# Editing a minibinder against a DUF2218 domain-containing protein

The target was a DUF2218 domain-containing protein from Hyphomicrobiales, and the sequence used here may represent just one domain of it.

Target sequence: MPVSEARIQSEYAQRYVGQLCKHFQHKLPVEYRAGTPTATGHITFEFGSCDLVGEDEILTMRAVAETEDDLRRLEDVLARHLERFAFRDNPPIVWADAA

The starting design, an 87-residue minibinder: NFESMRELLRELRDKFRELSGDEDVEADELLDFIIYAVGEIEDYGEEIAEYREEIDEFFDEIREYLEENPQFSELLRHLEELRRELQ

Structure prediction before any mutation:
Amino acid sequence: MPVSEARIQSEYAQRYVGQLCKHFQHKLPVEYRAGTPTATGHITFEFGSCDLVGEDEILTMRAVAETEDDLRRLEDVLARHLERFAFRDNPPIVWADAA
Amino acid sequence: NFESMRELLRELRDKFRELSGDEDVEADELLDFIIYAVGEIEDYGEEIAEYREEIDEFFDEIREYLEENPQFSELLRHLEELRRELQ
Repeated sequence: MPVSEARIQSEYAQRYVGQLCKHFQHKLPVEYRAGTPTATGHITFEFGSCDLVGEDEILTMRAVAETEDDLRRLEDVLARHLERFAFRDNPPIVWADAA
Repeated sequence: NFESMRELLRELRDKFRELSGDEDVEADELLDFIIYAVGEIEDYGEEIAEYREEIDEFFDEIREYLEENPQFSELLRHLEELRRELQ
């Protein structure tokens, strides 16, 4: 299955995991564990899924989908929603396919 | 970073009024604003209790807006769930 990962530098990493999970939890299956030093989330979409980890000022978003088209769609959904919360630091979001 | 809870709440109220004054505002934008606002207020920790009345007034303004706009009624439950995080 196609896999992509973004590693985002941000002092707000744990907060962003929580905000993304809170956004989706009323629409989709979400598992969210708040915490310091580590926050984690898992969001299940109809067309794929994403693991979220916020730790050590790094937000890691790992997206998995059945097709490349669905993977690009999932990347776009996740990035657009993160950008809504990331006013203070506007971190670059760069996806890399898993080899 | 805002220098005080009062400055934060003023900024949040201004952003809310700008957002809710837009005729094209969507439920998703309002939800994300509420999620954002709770996160900003949570950063103040124990000071939240000191400003409880002002925080409640801010969220009551949002609740009143949602009550006046039935297309957003589902957000009332989400608003109350998110507010409880500041208890």

The site on the target combined helix residues R15, Q19, K22, H23, Q25, H81, R84 and F85 with loop residues Y12, H26, K27, F87 and R88, making a surface rich in basic and aromatic side chains. The starting binder faced it with helices 2 and 4.

All binding effects described here were estimated from modeled structures, and none was tested experimentally. Each round applied one binder edit to the best design so far, called the reference.

## Round 1: D to L at position 28

Changing D to L at position 28 put the variant behind the starting design in the prediction. Binder D28, on helix 2, had rested against target H23 and formed salt bridges with target K27 and R84. The leucine variant could not be placed reliably on the target, so its contacts were unknown. The likely cost was the loss of a negative charge between basic side chains.

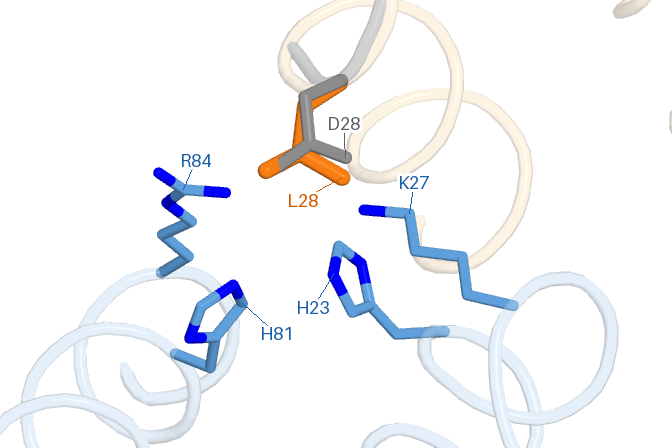
D to L at position 28, with the variant overlaid on the earlier design's pose, showing the old side chain in gray, the new one in orange and target H23, K27, H81 and R84 in blue. Throughout, dashed lines are the polar contacts of just the one model drawn; a bond that most other predictions lack is treated as absent in the text.

## Round 2: Y to A at position 36

With Y to A at position 36, the design came out far ahead in the prediction and became the reference. The tyrosine on helix 2 had leaned on target F87, whereas alanine contacted both F85 and F87. Binder D28 gained a contact with target H81, and binder E40 gained one with target F87. Binder D32 added a hydrogen bond to target H81 while giving up its packing against target H23.

The bulky ring had probably held the helix away from the surface. A methyl group could keep a nonpolar contact with the phenylalanines while letting its neighbors settle closer.

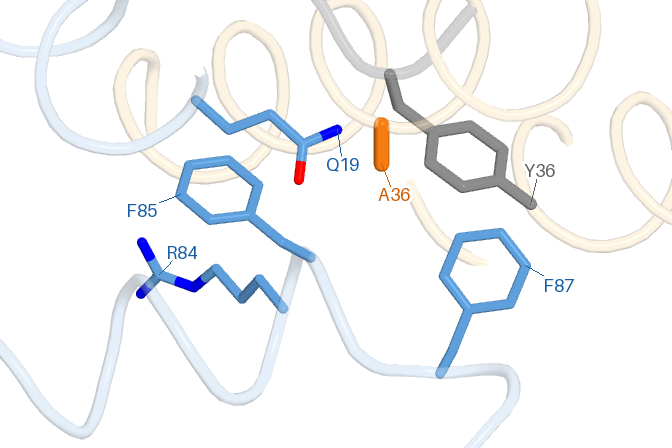
Y to A at position 36, with target Q19, R84, F85 and F87.

## Round 3: F to N at position 2

The edit of F to N at position 2 left the prediction about level, and the reference was retained. Neither side chain made a lasting target contact from the binder's N-terminal loop, which may explain why such a large chemical change mattered so little.

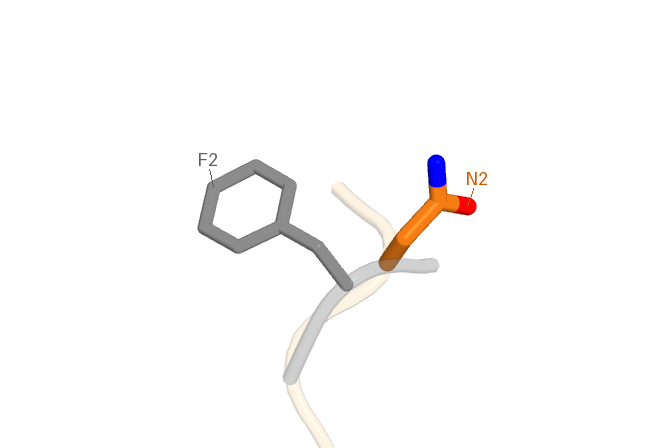
F to N at position 2, with no target residue near enough to draw.

## Round 4: E to D at position 85

E to D at position 85 came out roughly even with the reference in the prediction and was not kept. Binder E85, on helix 4, formed a salt bridge with target K22, and aspartate preserved it. The flexible lysine could presumably accommodate an acid that was one methylene shorter.

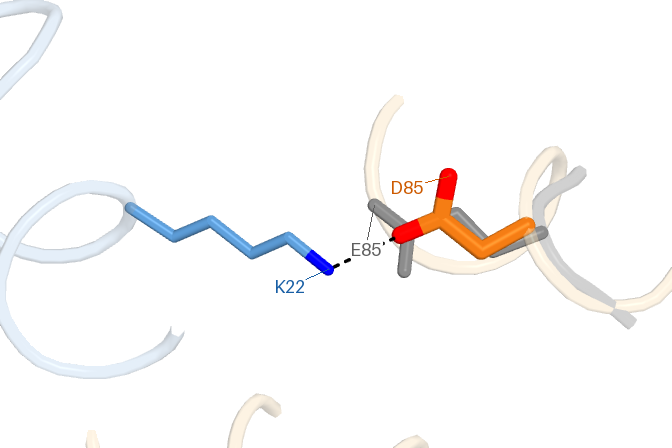
E to D at position 85, beside target K22.

## Round 5: E to P at position 23

The prediction hardly moved for E to P at position 23, so the reference stayed. This binder loop residue had no consistent contact with the target before or after the edit. The loop apparently tolerated both the lost charge and proline's restricted backbone.

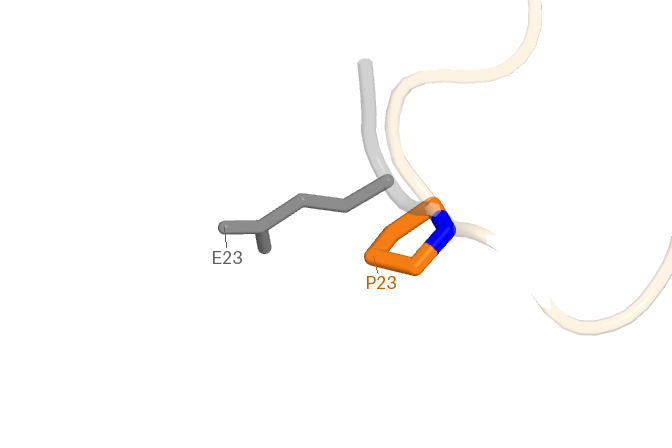
E to P at position 23, with no target residue within drawing range.

## Round 6: E to D at position 3

Changing E to D at position 3 produced a near tie in the prediction, and the edit was dropped. Neither acid engaged the target steadily from the binder's N-terminal loop. The edit shortened the side chain but kept its charge, so the target probably saw little difference.

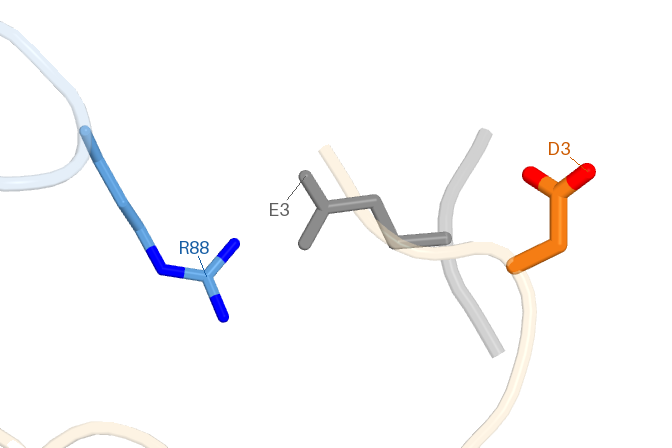
E to D at position 3, with target R88.

## Round 7: H to V at position 78

The variant with H to V at position 78 came out behind in the prediction and was set aside. Both side chains lay against target H26 from binder helix 4. With valine, however, binder E81 lost its hydrogen bond to that histidine, although binder D43 gained a salt bridge to target R88. A short, branched, nonpolar residue may have suited this polar edge poorly, and valine is also a relatively weak helix former.

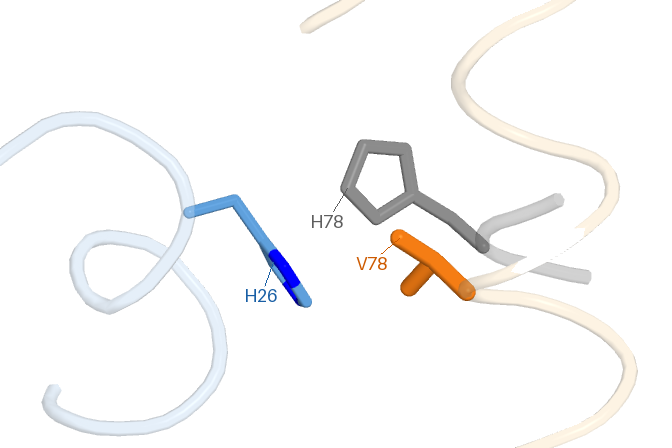
H to V at position 78, next to target H26.

## Round 8: E to R at position 3

E to R at position 3 fell behind the reference in the prediction and was discarded. Where glutamate had made no persistent contact, arginine brought a positive charge close to target R88. Binder D28 lost its contact with target H81, binder D32 lost its hydrogen bond to the same residue, and binder A36 came away from target F85.

New contacts from binder L31 to target H26 and from binder D43 to target R88 evidently did not compensate. Since aspartate had been tolerated here, charge repulsion was a plausible cause.

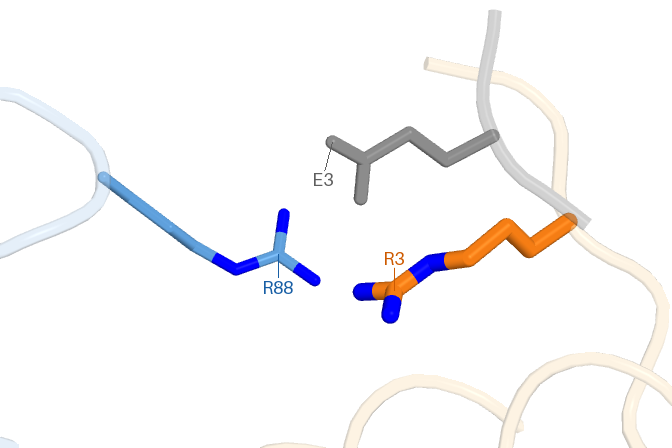
E to R at position 3, with target R88.

## Round 9: H to Q at position 78

Changing H to Q at position 78 moved the design ahead in the prediction, and the new reference carried both A36 and Q78. Glutamine sat against target H26 just as histidine had, with no changes elsewhere, so the contacts did not explain the gain. Taken with the valine result, it suggested that a flexible, polar, helix-friendly side chain suited this position.

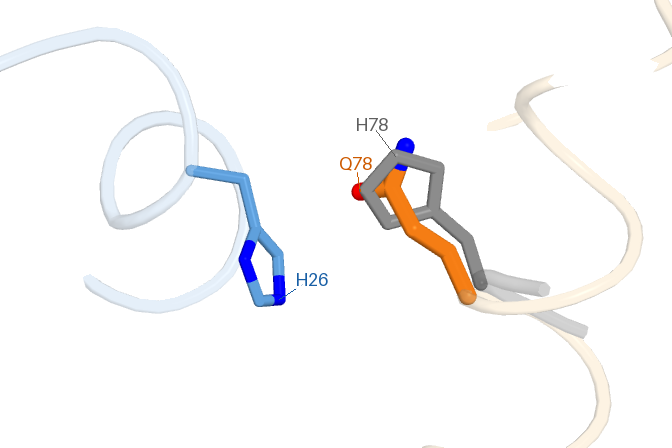
H to Q at position 78, next to target H26.

## Round 10: F to A at position 33

With F to A at position 33, the design landed far behind in the prediction, and phenylalanine stayed. Neither residue at this helix 2 position had a stable target contact. Even so, binder K15 separated from target F87, binder D28 from target H81, and binder L31 from target H23.

The effect therefore looked indirect. Binder F33 may have supported the minibinder's own core, so that removing the ring disturbed how the helices presented their side chains.

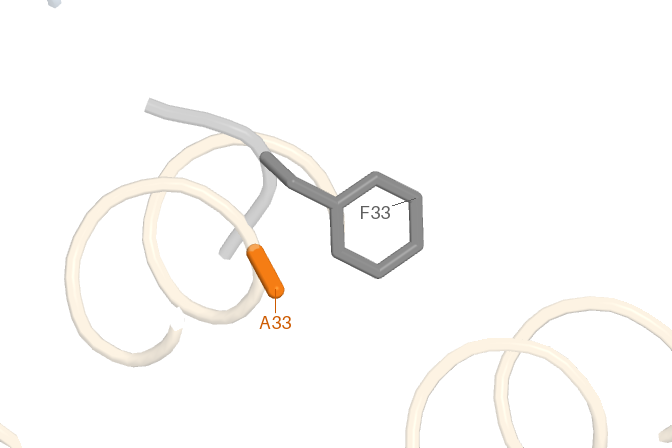
F to A at position 33, with no target residue close enough to show.

## Round 11: D to E at position 32

D to E at position 32 came out far behind in the prediction and was not carried forward. From helix 2, binder D32 had hydrogen-bonded to target H23 and H81, formed a salt bridge with target R84, and nestled against target H81, R84 and F85.

Glutamate kept the salt bridge and the bond to target H81 but no longer packed against that residue, and it touched target H23 without a hydrogen bond. Contacts from binder K15 to target F87 and binder D28 to target H81 also disappeared, as did the backbone hydrogen bond between binder I35 and target Q19. With the charge unchanged, the extra methylene was probably too much for this snug spot.

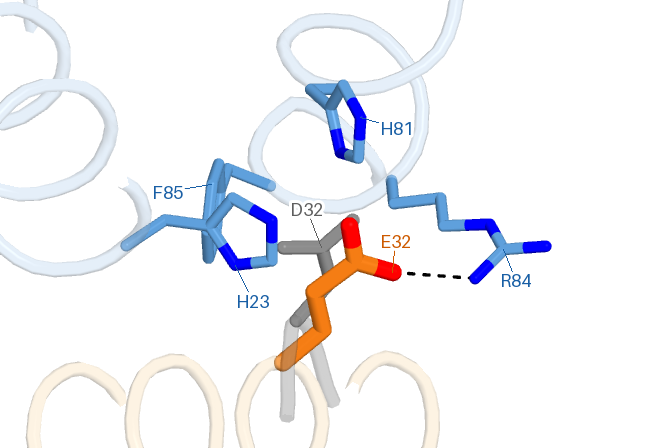
D to E at position 32, among target H23, H81, R84 and F85.

## Round 12: L to E at position 82

The prediction placed L to E at position 82 behind the reference, which remained unchanged. Leucine on helix 4 had only grazed target K22. Glutamate formed a salt bridge with it, while binder K15 lost contact with target F87. Because binder E85 already paired with target K22, another acid may have added too little to offset the loss of leucine's nonpolar packing within the binder.

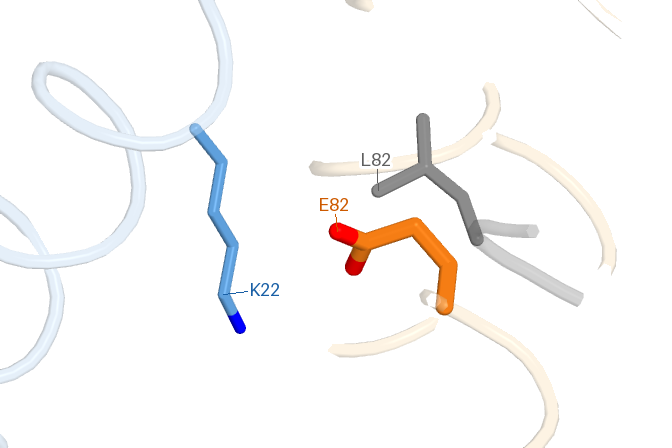
L to E at position 82, beside target K22.

## Round 13: N to S at position 1

N to S at position 1 finished about level in the prediction and was not adopted. Asparagine at the binder's N-terminus had no regular partner on the target, and serine merely brushed target R88. So light a touch from a chain end probably contributed little.

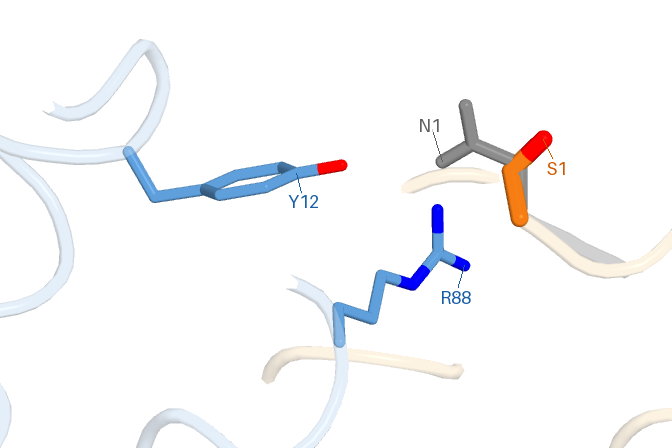
N to S at position 1, with target Y12 and R88.

## Round 14: G to T at position 39

Changing G to T at position 39 left the variant behind in the prediction, so glycine was retained. Binder G39, on helix 2, had made a backbone hydrogen bond to target R15. Threonine instead pressed against target Q19 and hydrogen-bonded to it. Meanwhile, binder I35 lost its backbone hydrogen bond with target Q19, and binder A36 lost contact with target F85. The added side chain seemed to obstruct the close approach that glycine allowed.

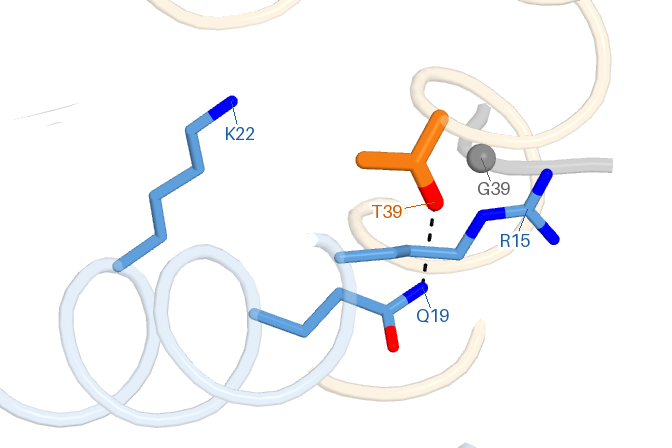
G to T at position 39, with target R15, Q19 and K22.

## Round 15: A to S at position 36

A to S at position 36 came out behind in the prediction and was rejected. Alanine had fitted against target F85, whereas serine only skimmed target Q19, R84, F85 and F87. Binder D32 regained packing with target H23 but lost its hydrogen bond to target H81. Binder D28 and K15 lost their contacts with target H81 and F87, respectively.

Alongside the tyrosine result, this suggested that position 36 needed to be both small and nonpolar. A hydroxyl is costly to bury beside aromatic rings without a good hydrogen-bond partner.

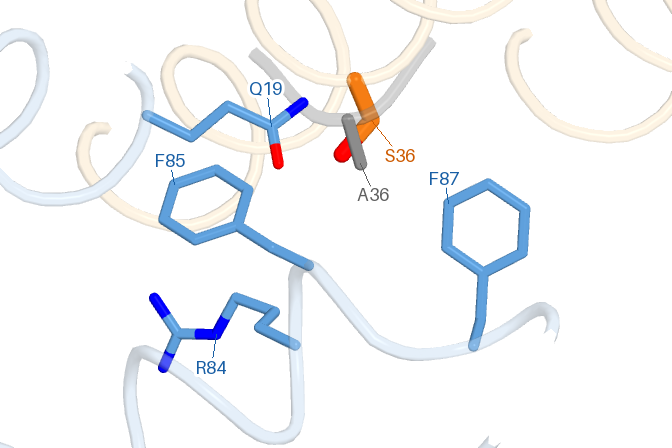
A to S at position 36, with target Q19, R84, F85 and F87.

## Round 16: E to R at position 85

With E to R at position 85, the design dropped behind in the prediction, and the reference stood. Arginine still touched target K22, but glutamate's salt bridge gave way to neighboring positive charges. Given that aspartate had been tolerated, the sign of the charge appeared to matter more here than the exact length of the side chain.

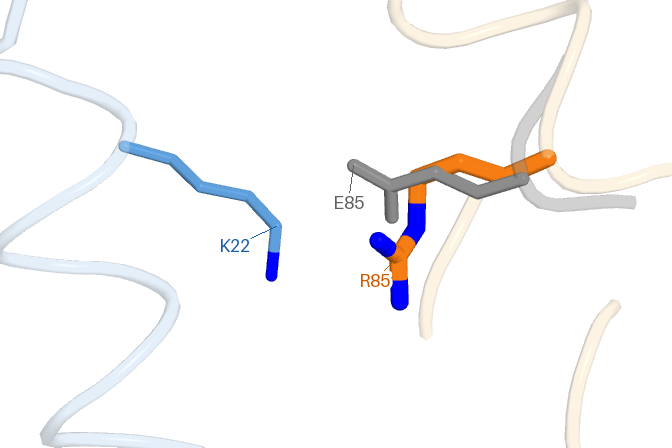
E to R at position 85, beside target K22.

## Round 17: L to K at position 8

The edit of L to K at position 8 put the design far behind in the prediction and was not kept. Leucine on helix 1 had made only marginal contact with target R88, and lysine placed a like charge near it. Binder K15, D28 and L31 lost their contacts with target F87, H81 and H23, respectively. Repulsion probably contributed, though the same losses had followed the edit at position 33, so disturbed packing inside the binder was also plausible.

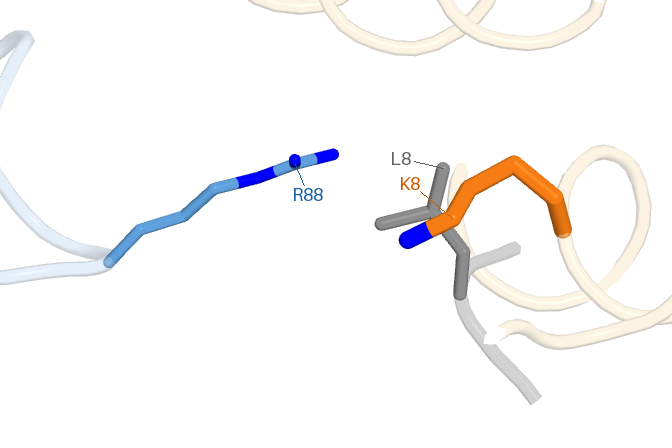
L to K at position 8, with target R88.

## The resulting design

The best design overall combined Y to A at position 36 with H to Q at position 78. It came out far ahead of the starting design in the prediction, and its interface was modeled with confidence.

Final sequence: NFESMRELLRELRDKFRELSGDEDVEADELLDFIIAAVGEIEDYGEEIAEYREEIDEFFDEIREYLEENPQFSELLRQLEELRRELQ

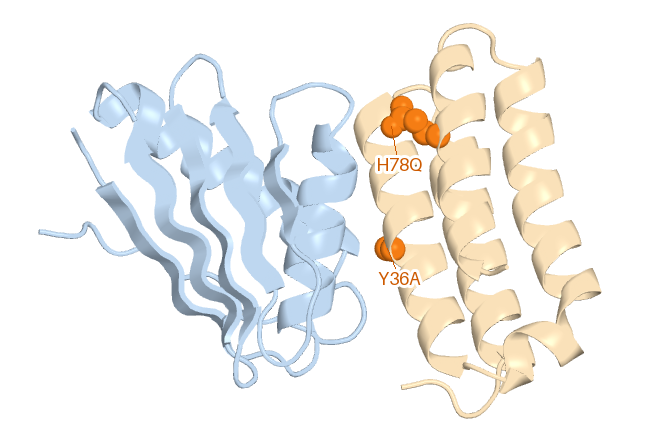
The whole final complex, with the target in pale blue, the binder in pale orange and the edited side chains at positions 36 and 78 as orange spheres.

## What this target wanted from a binder

The predictions favored a closely seated helix 2 with acids facing the target's basic residues. Binder D28 paired with target K27, and binder D32 fitted among target H23, H81 and R84, where aspartate was strongly preferred to glutamate. Binder E40 and D43 paired with target R15, with E40 also reaching target R88. Binder I35 supplied nonpolar contact across target Q19, K22, H23 and F85. Positions 35, 40 and 43 were never edited, so their roles rested on modeled contacts alone.

Small residues appeared to permit that close fit, with alanine favored at position 36 and glycine at 39. On helix 4, the predictions preferred glutamine at 78 beside target H26 and either acid at 85 opposite target K22. From helix 1, binder L12 and K15 covered target F87.

The predictions argued against a bulky ring or a hydroxyl at position 36, threonine at 39, leucine at 28, valine at 78, and new positive charges near target K22 or R88. They also favored keeping binder L8, F33 and L82, hydrophobic residues that made little or no target contact but probably held the binding helices in place.